# Fitting a minibinder to a bacterial glycosyltransferase

A phenylalanine on a loop marked one end of our site on the target, a bacterial glycosyltransferase family A protein. Beyond it lay a leucine-rich helix, then a polar loop.

The target: MSECKNIEILCATMHQYDFSKHDTMNIHDCDVVFANQADKFSYQEMKVGSNSVKMLTTATRGVGKNRNLALALASGEVLLFADDDLTYETDMPRMISAGFQRFPDADMIVFGTRYTKNGNVYKCRKPKAGKLPFFRALRYGTCALAVRRSSVLKHDLHFTELFGGGCRYSYGEDTDFIVQCFRRHLRIYSYSEVIAATSKDSSTCFSGYGEKFFFDKGALARHSLGLAAVPYMVHMARKDLESDLSFWKKIWLLWSGYRSFPDLISYVEWSSKHEENHHCQ

The 93-residue starting minibinder: MKHIIKALISLVDLYVEFNGKDLSKEQIKEFKEIKKLLKKILDKFSKEASSDEKSMKKIDELSEAVREAIKMVANNESPEKILKLYRKIKKML

Computed backbone of the complex, before any changes:
């Protein structure tokens, strides 16, 4: 039973001017890379016990570029992706180590998370221990994923810089990364430990499931899903989301994004040609 | 490997953005040529679908050089040192 796995958290964050997120996220016994998008370019490092805590601040934008910079700076044995709104269980390092002991051939292990709103737990996603099938894996964001750094290097894993927050298309860097892992035949398991809590307070006001959302999902389907793109787009149009759009309008938007992606046409550019210019994204 | 190449491209952009008025025309040209080459290497990996790496030892050495590059660029080291390190990294690729 190895409790000595060197775990390095790769945390995407913005506008941080000190290391206070280390305390806020309740990080213990892990190395950390904070990939911090702000208006300057700097590198800072400190020690917490025997652990290295690094912050790379860049003027880049886009979550994929931020995670790729964190990956490039990473040196730990097991990498754990994070956003800065997570709070970890104090025992998280032991939980991750136990997962890799249970599944020693794993390239990647998906763990459980709690979801909170207004300080109250409203959902707990705790997977069963075992091999993780593709469509179940797509339910998890990057912040539930622990991956061996050797596997990232061996299989050339990376994040798309076209999809996700701050990118040309607003969603799907996590979906693209997971699809990439399955295409490269990574051995992917889940483990029945809840390692973190995340708050949904900020996501409740996320512009809704409007036209841009479906357009961008169509672009993602073209980029990432190959032959599965059509079933995916039909599923997205049928899914019970809080949206005012009709099924056929959703399909038209998805198809428009799908068709527009090869020329890298954004929703804003596309809508200018077919409707009045929109300033919002 | 792709994340390494993407990071190297981003570092070139950041360095030139922050130091561009202090760089000679020749230095700017060399950074542009290195970036162009890195983009070609990135496109090659995408088109060939081959992601298997040859030796983990070579990959570890490249990764260490890239971590050094990140620190040097973020610490605003001289353009001569940065170009020298990028030429070394280019040879490793």
């Amino acid at each position: 039973m190895s409790e000595c796995k060197n775990i390095e958290i790769l945390c995407a964050t913005m506008h941080q001017y000190d290391f206070s997120k280390h305390d806020t996220m309740n990080i213990h016994d892990c190395d950390v890379v904070f990939a911090n998008q702000a208006d300057k370019f700097s590198y800072q490092e400190m020690k917490v016990g025997s652990n290295s805590v690094k912050m790379l601040t860049t003027a880049t934008r886009g979550v994929g570029k931020n995670r790729n910079l964190a990956l490039a700076l990473a040196s730990g044995e097991v990498l754990l992706f994070a956003d800065d709104d997570l709070t970890y269980e104090t025992d998280m390092p032991r939980m991750i180590s136990a997962g890799f002991q249970r599944f020693p051939d794993a390239d990647m292990i998906v763990f459980g998370t709690r979801y909170t709103k207004n300080g109250n737990v409203y959902k707990c996603r705790k997977p069963k221990a075992g091999k993780l099938p593709f469509f179940r894996a797509l339910r998890y964001g990057t912040c539930a994923l622990a991956v061996r750094r050797s596997s990232v290097l061996k299989h050339d894993l990376h994040f798309t810089e076209l999809f996700g927050g701050g990118c040309r298309y607003s969603y799907g860097e996590d979906t693209d990364f997971i699809v990439q892992c399955f295409r490269r035949h990574l051995r992917i398991y889940s483990y029945s430990e809840v390692i973190a809590a995340t708050s949904k307070d900020s996501s409740t006001c996320f512009s809704g499931y409007g036209e841009k959302f479906f357009f961008d999902k169509g672009a993602l389907a073209r980029h990432s899903l190959g032959l599965a793109a059509v079933p995916y787009m039909v599923h997205m149009a049928r899914k019970d989301l809080e949206s005012d759009l009709s099924f056929w309008k959703k399909i038209w938007l998805l198809w428009s994004g799908y068709r527009s992606f090869p020329d890298l046409i954004s929703y804003v550019e596309w809508s200018s040609k077919h409707e009045e210019n929109h300033h919002c994204q | 490997m792709k994340h390494i190449i993407k990071a190297l491209i981003s570092l070139v952009d950041l360095y030139v953005e922050f130091n561009g008025k202090d760089l000679s025309k020749e230095q700017i040209k060399e950074f542009k040529e290195i970036k162009k080459l890195l983009k070609k290497i990135l496109d090659k990996f995408s088109k060939e679908a081959s992601s298997d790496e040859k030796s983990m030892k070579k990959i570890d050495e490249l990764s260490e050089a890239v971590r050094e590059a990140i620190k040097m660029v973020a610490n605003n080291e001289s353009p001569e040192k940065i170009l020298k390190l990028y030429r070394k990294i280019k040879k490793m690729l």

Every structure and outcome here was computed, and experiments might tell another story.

Binder helices 1 and 3 flanked that phenylalanine, Phe41, while the binder's N-terminus reached target Asp156. Each design was built on the best so far, which I'll call the template.

## A7F and M56I

If I had to sum up the prediction for A7F with M56I in a word, it'd be neutral. In helix 1, Phe7 settled against target Leu69 and Ala72, which alanine had only grazed. In helix 3, Ile56 kept target Lys154 but lost Ser150. Gain and loss may have cancelled, and the template stayed.

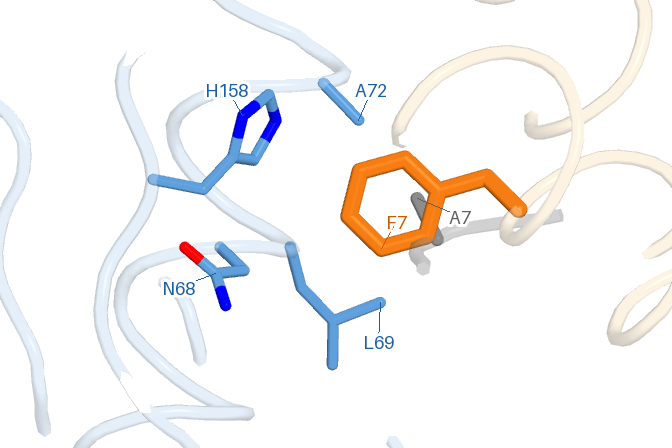
A7F, old side chain gray and new orange, with target Asn68, Leu69, Ala72 and His158 in blue. In every panel, a dashed line is a polar contact in that particular model; some don't hold up in repeat predictions, and the text doesn't count them.

## I4N and R67M

Relative to the template, I4N with R67M made a far poorer predicted binder, with no reliable placement. Binder Ile4 had only brushed target Leu153, whereas Arg67, in helix 3, had lain against target Leu73 and Ser75 and hydrogen-bonded to the Ala74 backbone. Methionine cannot donate that bond, though either edit could have been responsible.

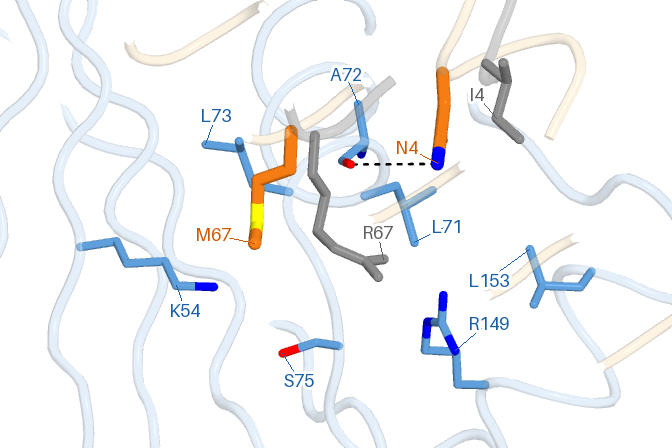
R67M and I4N, with target Leu73, Ser75, Arg149 and Leu153.

## H3G and R67L

The computed effect of H3G with R67L was unfavorable. Binder His3 had nestled among target Asn68, Leu71, Ala72 and His158, bonding to the Leu157 backbone, and glycine surrendered nearly all of that. Leu67 traded arginine's contacts for target Tyr43. Both losses plausibly mattered.

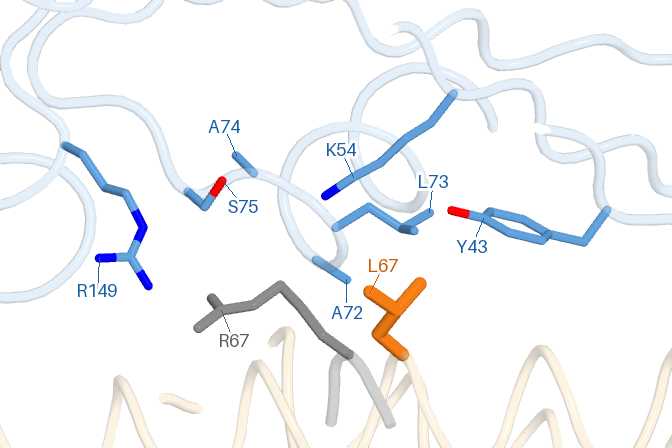
R67L, with target Tyr43, Leu73, Ala74 and Ser75.

## L11I and I70R

By the model's reckoning, L11I with I70R bound far more weakly than the template, and no convincing complex emerged. Binder Leu11 had only skimmed target Phe41, but Ile70 had rested on target Leu56, Ala72 and Leu73. That greasy patch was probably a poor home for a charge.

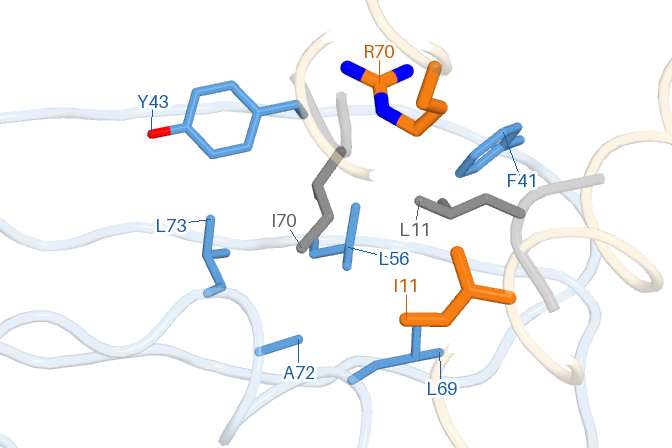
I70R and L11I laid onto the earlier design's pose, with target Phe41, Leu56, Ala72 and Leu73.

## S51G and I70R

Next came S51G with I70R, predicted to bind far more loosely, again without a dependable pose. Ser51, in a binder loop, had made only glancing contact around target His155. Arginine at 70 was common to both collapses, making it the likelier cause.

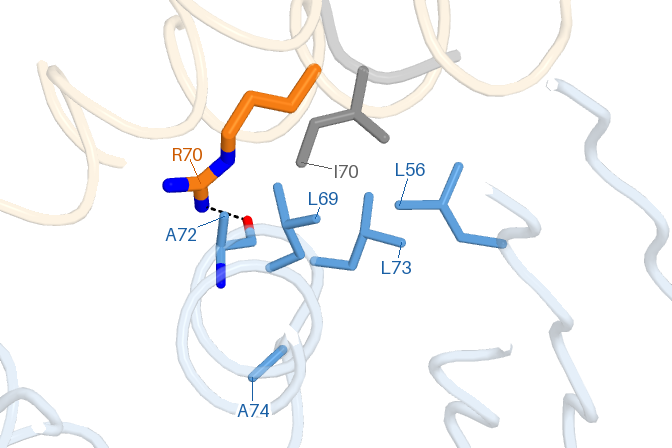
I70R, with target Leu56, Leu69, Ala72 and Leu73.

## L14F and R67H

In a word, the forecast for L14F with R67H was worse. Phe14 kept leucine's target partners, Phe41, Thr58 and Thr60, and His67 bonded to the target backbone from Ala72 to Ala74. However, binder His3 lost target His158, and binder Ile70 lost target Ala72. Perhaps the new rings disturbed the surrounding fit.

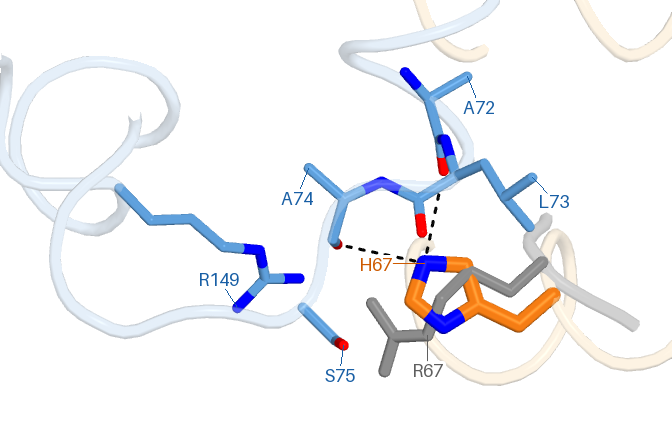
R67H, with target Ala72, Leu73, Ala74 and Ser75.

## S10T and S50K

Compared with the template, S10T with S50K made a better predicted binder. In helix 1, serine had scarcely reached target Leu69, whereas Thr10 packed against it, presumably through its extra methyl group. Loop position 50 went from no steady contact to brushing target Lys154 and Asp156. Both edits entered the template, their contributions unseparated.

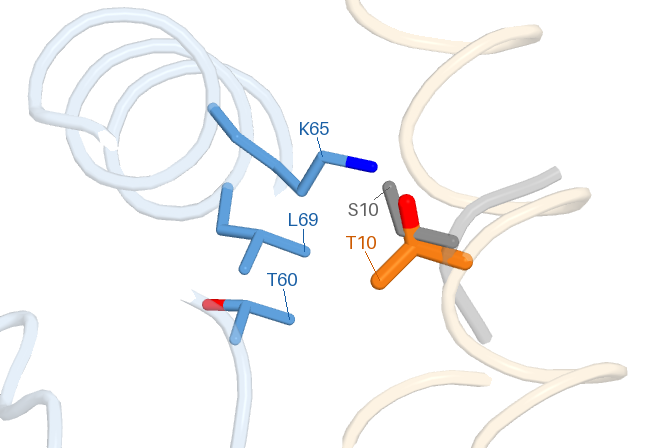
S10T, with target Thr60, Lys65 and Leu69.

## T10Q and N75L

The modelled effect of T10Q with N75L went down as unfavorable. The longer, polar Gln10 abandoned target Leu69 and hovered near Lys65 and Glu161. Binder position 75 touched target Tyr43 either way, so I suspected the lost packing at 10.

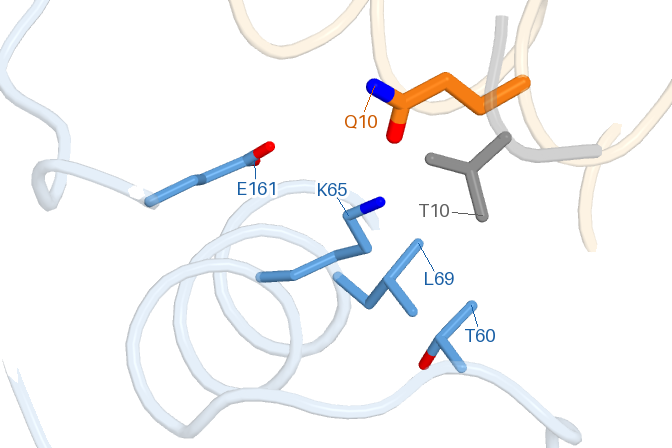
T10Q, with target Lys65, Leu69 and Glu161.

## L14V and R67E

The model judged L14V with R67E a far weaker binder. Leu14 had spanned target Phe41, Thr58, Ala59 and Thr60, but the shorter valine reached only Phe41. Glu67 gained a salt bridge to target Lys54 while losing the bond to the target's Ala74 backbone. The new charge pair apparently could not cover those losses.

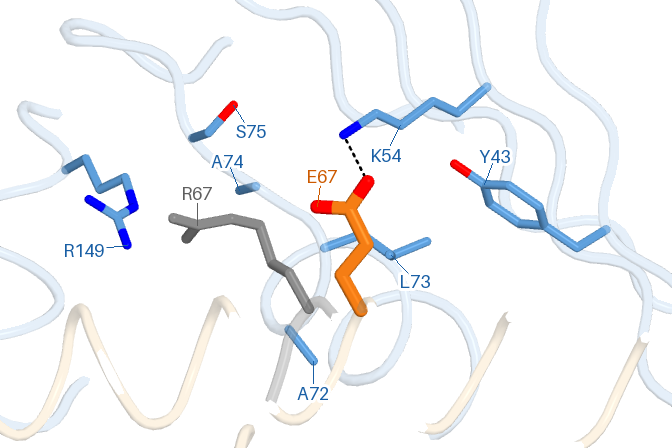
R67E, with target Lys54, Leu73, Ala74 and Arg149.

## M1R and A74V

Then it was M1R with A74V under evaluation, and predicted binding was far looser. Binder residue 1 kept its backbone bond to target Asp156, and Val74, like alanine, met target Phe41, Ser42 and Tyr43. Elsewhere, binder Leu11 lost target Phe41, and binder Arg67 lost target Ser75. The branched valine may have wedged helix 3 outward.

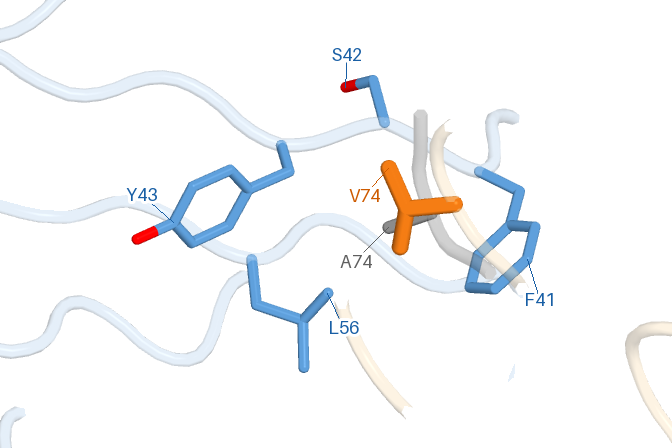
A74V, with target Phe41, Ser42, Tyr43 and Leu56.

## M1I and K2E

My word for the prediction on M1I with K2E would be neutral. Both positions kept their backbone bonds to target Asp156, which need no particular side chain. Glu2 added a hydrogen bond to target His158 but exchanged one like-charge neighbor, target Arg184, for another, Asp156. Neither edit was kept.

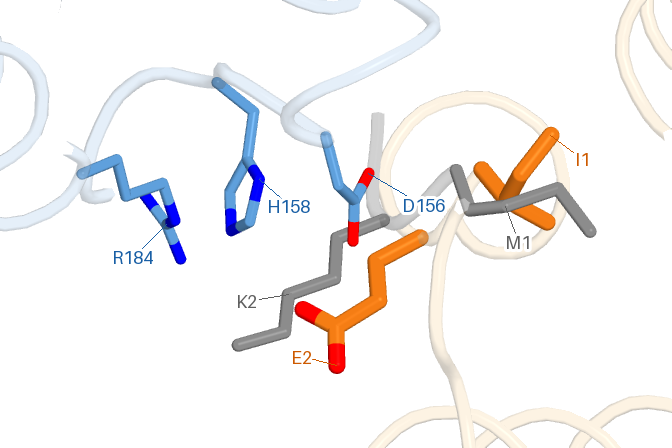
K2E and M1I, with target Asp156, His158 and Arg184.

## H3S and F18L

Set against the template, H3S with F18L gave a poorer predicted binder. Ser3 still touched target Asn68 and Leu71 but lacked histidine's bond to the Leu157 backbone. Binder Phe18 had covered target Lys40, Phe41 and Ala59, whereas leucine found no lasting contact. Both replacements may have been too small.

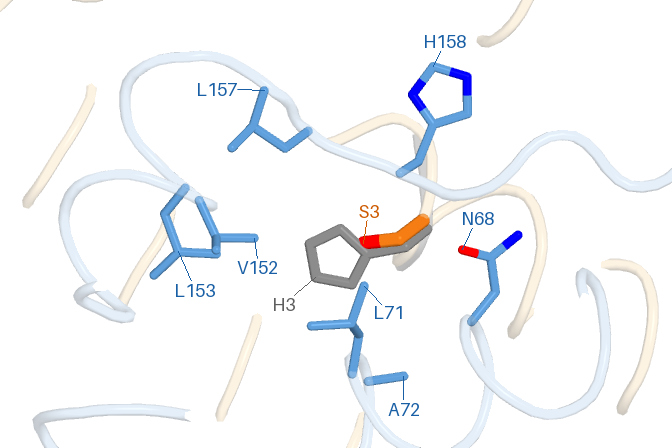
H3S, with target Asn68, Leu71, Leu157 and His158.

## K6I and E48A

The computed verdict on K6I with E48A was favorable. In the template, Lys6 had only skirted target Asn68 and His158. Ile6 sat against both, suggesting that a compact hydrophobic side chain suited this spot. Binder loop position 48 made no steady contact before or after, though an indirect contribution remained possible. Both edits were carried forward.

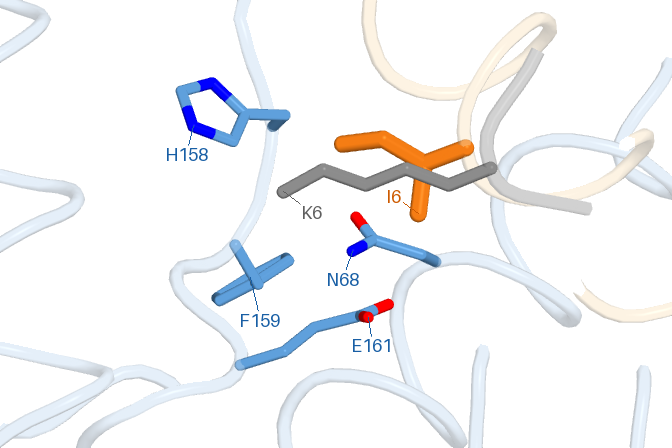
K6I, with target Asn68, His158, Phe159 and Glu161.

## V12I and R67Q

As the model saw it, V12I with R67Q bound about as well as the template. Binder position 12 stayed off the interface. Gln67 kept target Leu73 and hydrogen-bonded to Ser75 and the backbone from Ala72 to Ala74, so a positive charge seemed dispensable here. The template was unchanged.

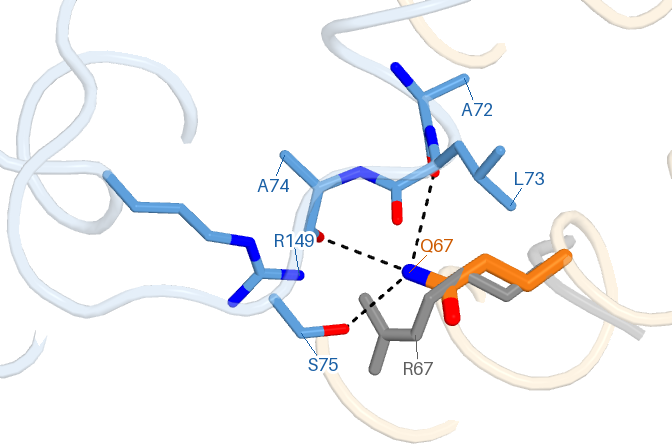
R67Q, with target Ala72, Leu73, Ala74 and Ser75.

## S51P and D52P

It was then the turn of S51P with D52P, and predicted binding was tighter. Binder Ser51 had merely grazed target Lys154, but Pro51 lay against target His155, Asp156 and Arg184. Position 52 shed a negative charge and came just within reach of Asp156. The prolines may also have stiffened the loop, and both joined the template.

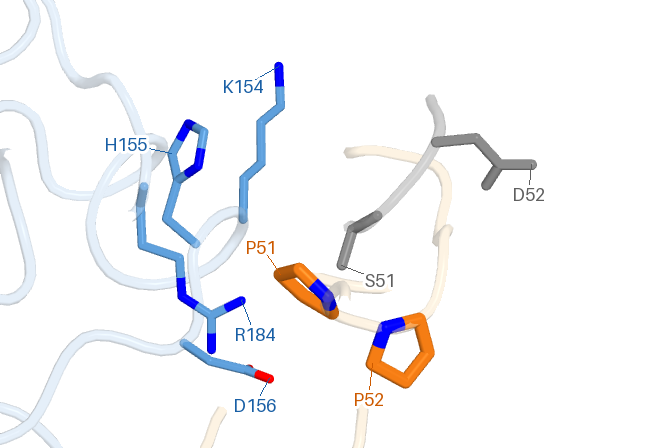
S51P and D52P, the old binder laid onto the new pose, with target Lys154, His155, Asp156 and Arg184.

## R67W and A74V

Summed up briefly, the prediction for R67W with A74V was far worse. Trp67 leaned on target Tyr43, Lys54 and Leu73, giving up Ser75 and shifting its hydrogen bond to the Leu73 backbone. Binder Val74 lost target Ser42. Both designs containing A74V fared very badly, hinting at crowding, though that edit was never tested alone.

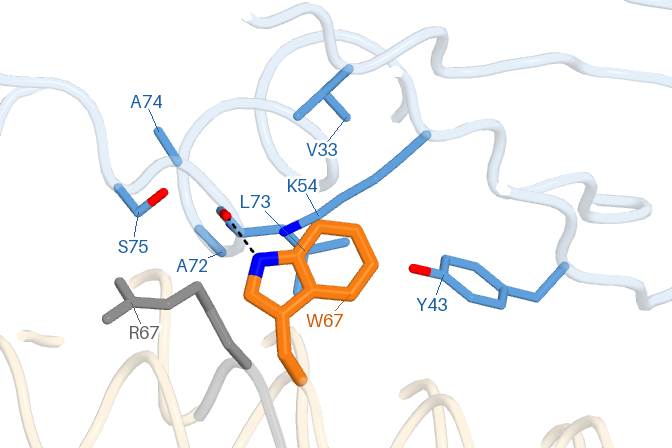
R67W, with target Tyr43, Lys54, Leu73 and Ser75.

## What the target wanted

The best design carried K6I, S10T, E48A, S50K, S51P and D52P, and was predicted to bind far better than the start.

Its sequence: MKHIIIALITLVDLYVEFNGKDLSKEQIKEFKEIKKLLKKILDKFSKAAKPPEKSMKKIDELSEAVREAIKMVANNESPEKILKLYRKIKKML

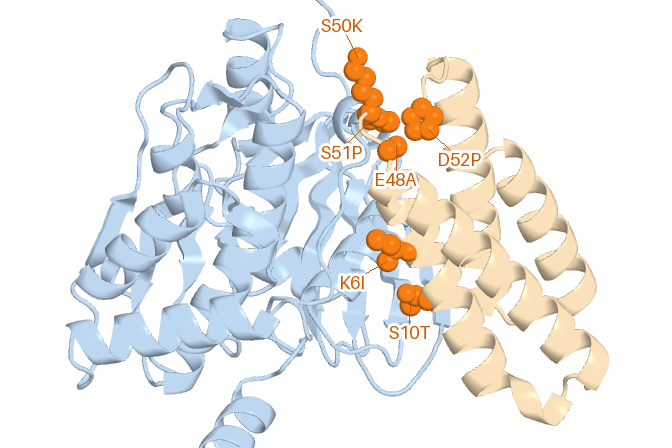
The final complex, target pale blue and binder pale orange, with side chains changed from the start as orange spheres.

Because edits came in pairs, the lessons for single positions remained inferences. Along binder helix 1, the predictions favored histidine at 3, bonding to the target's Leu157 backbone, and compact, branched side chains at 6 and 10, against target His158 and Leu69. Around target Phe41, they favored leucine at 14 and an aromatic ring at 18. In the binder loop facing target Asp156, they favored prolines at 51 and 52.

Along helix 3, they favored hydrophobic isoleucine at 70, little alanine at 74, and a flexible hydrogen-bond donor, arginine or glutamine, at 67. They argued against a charge at 70, extra bulk at 74, a long polar side chain at 10, and shrinking residues 3, 14 or 18.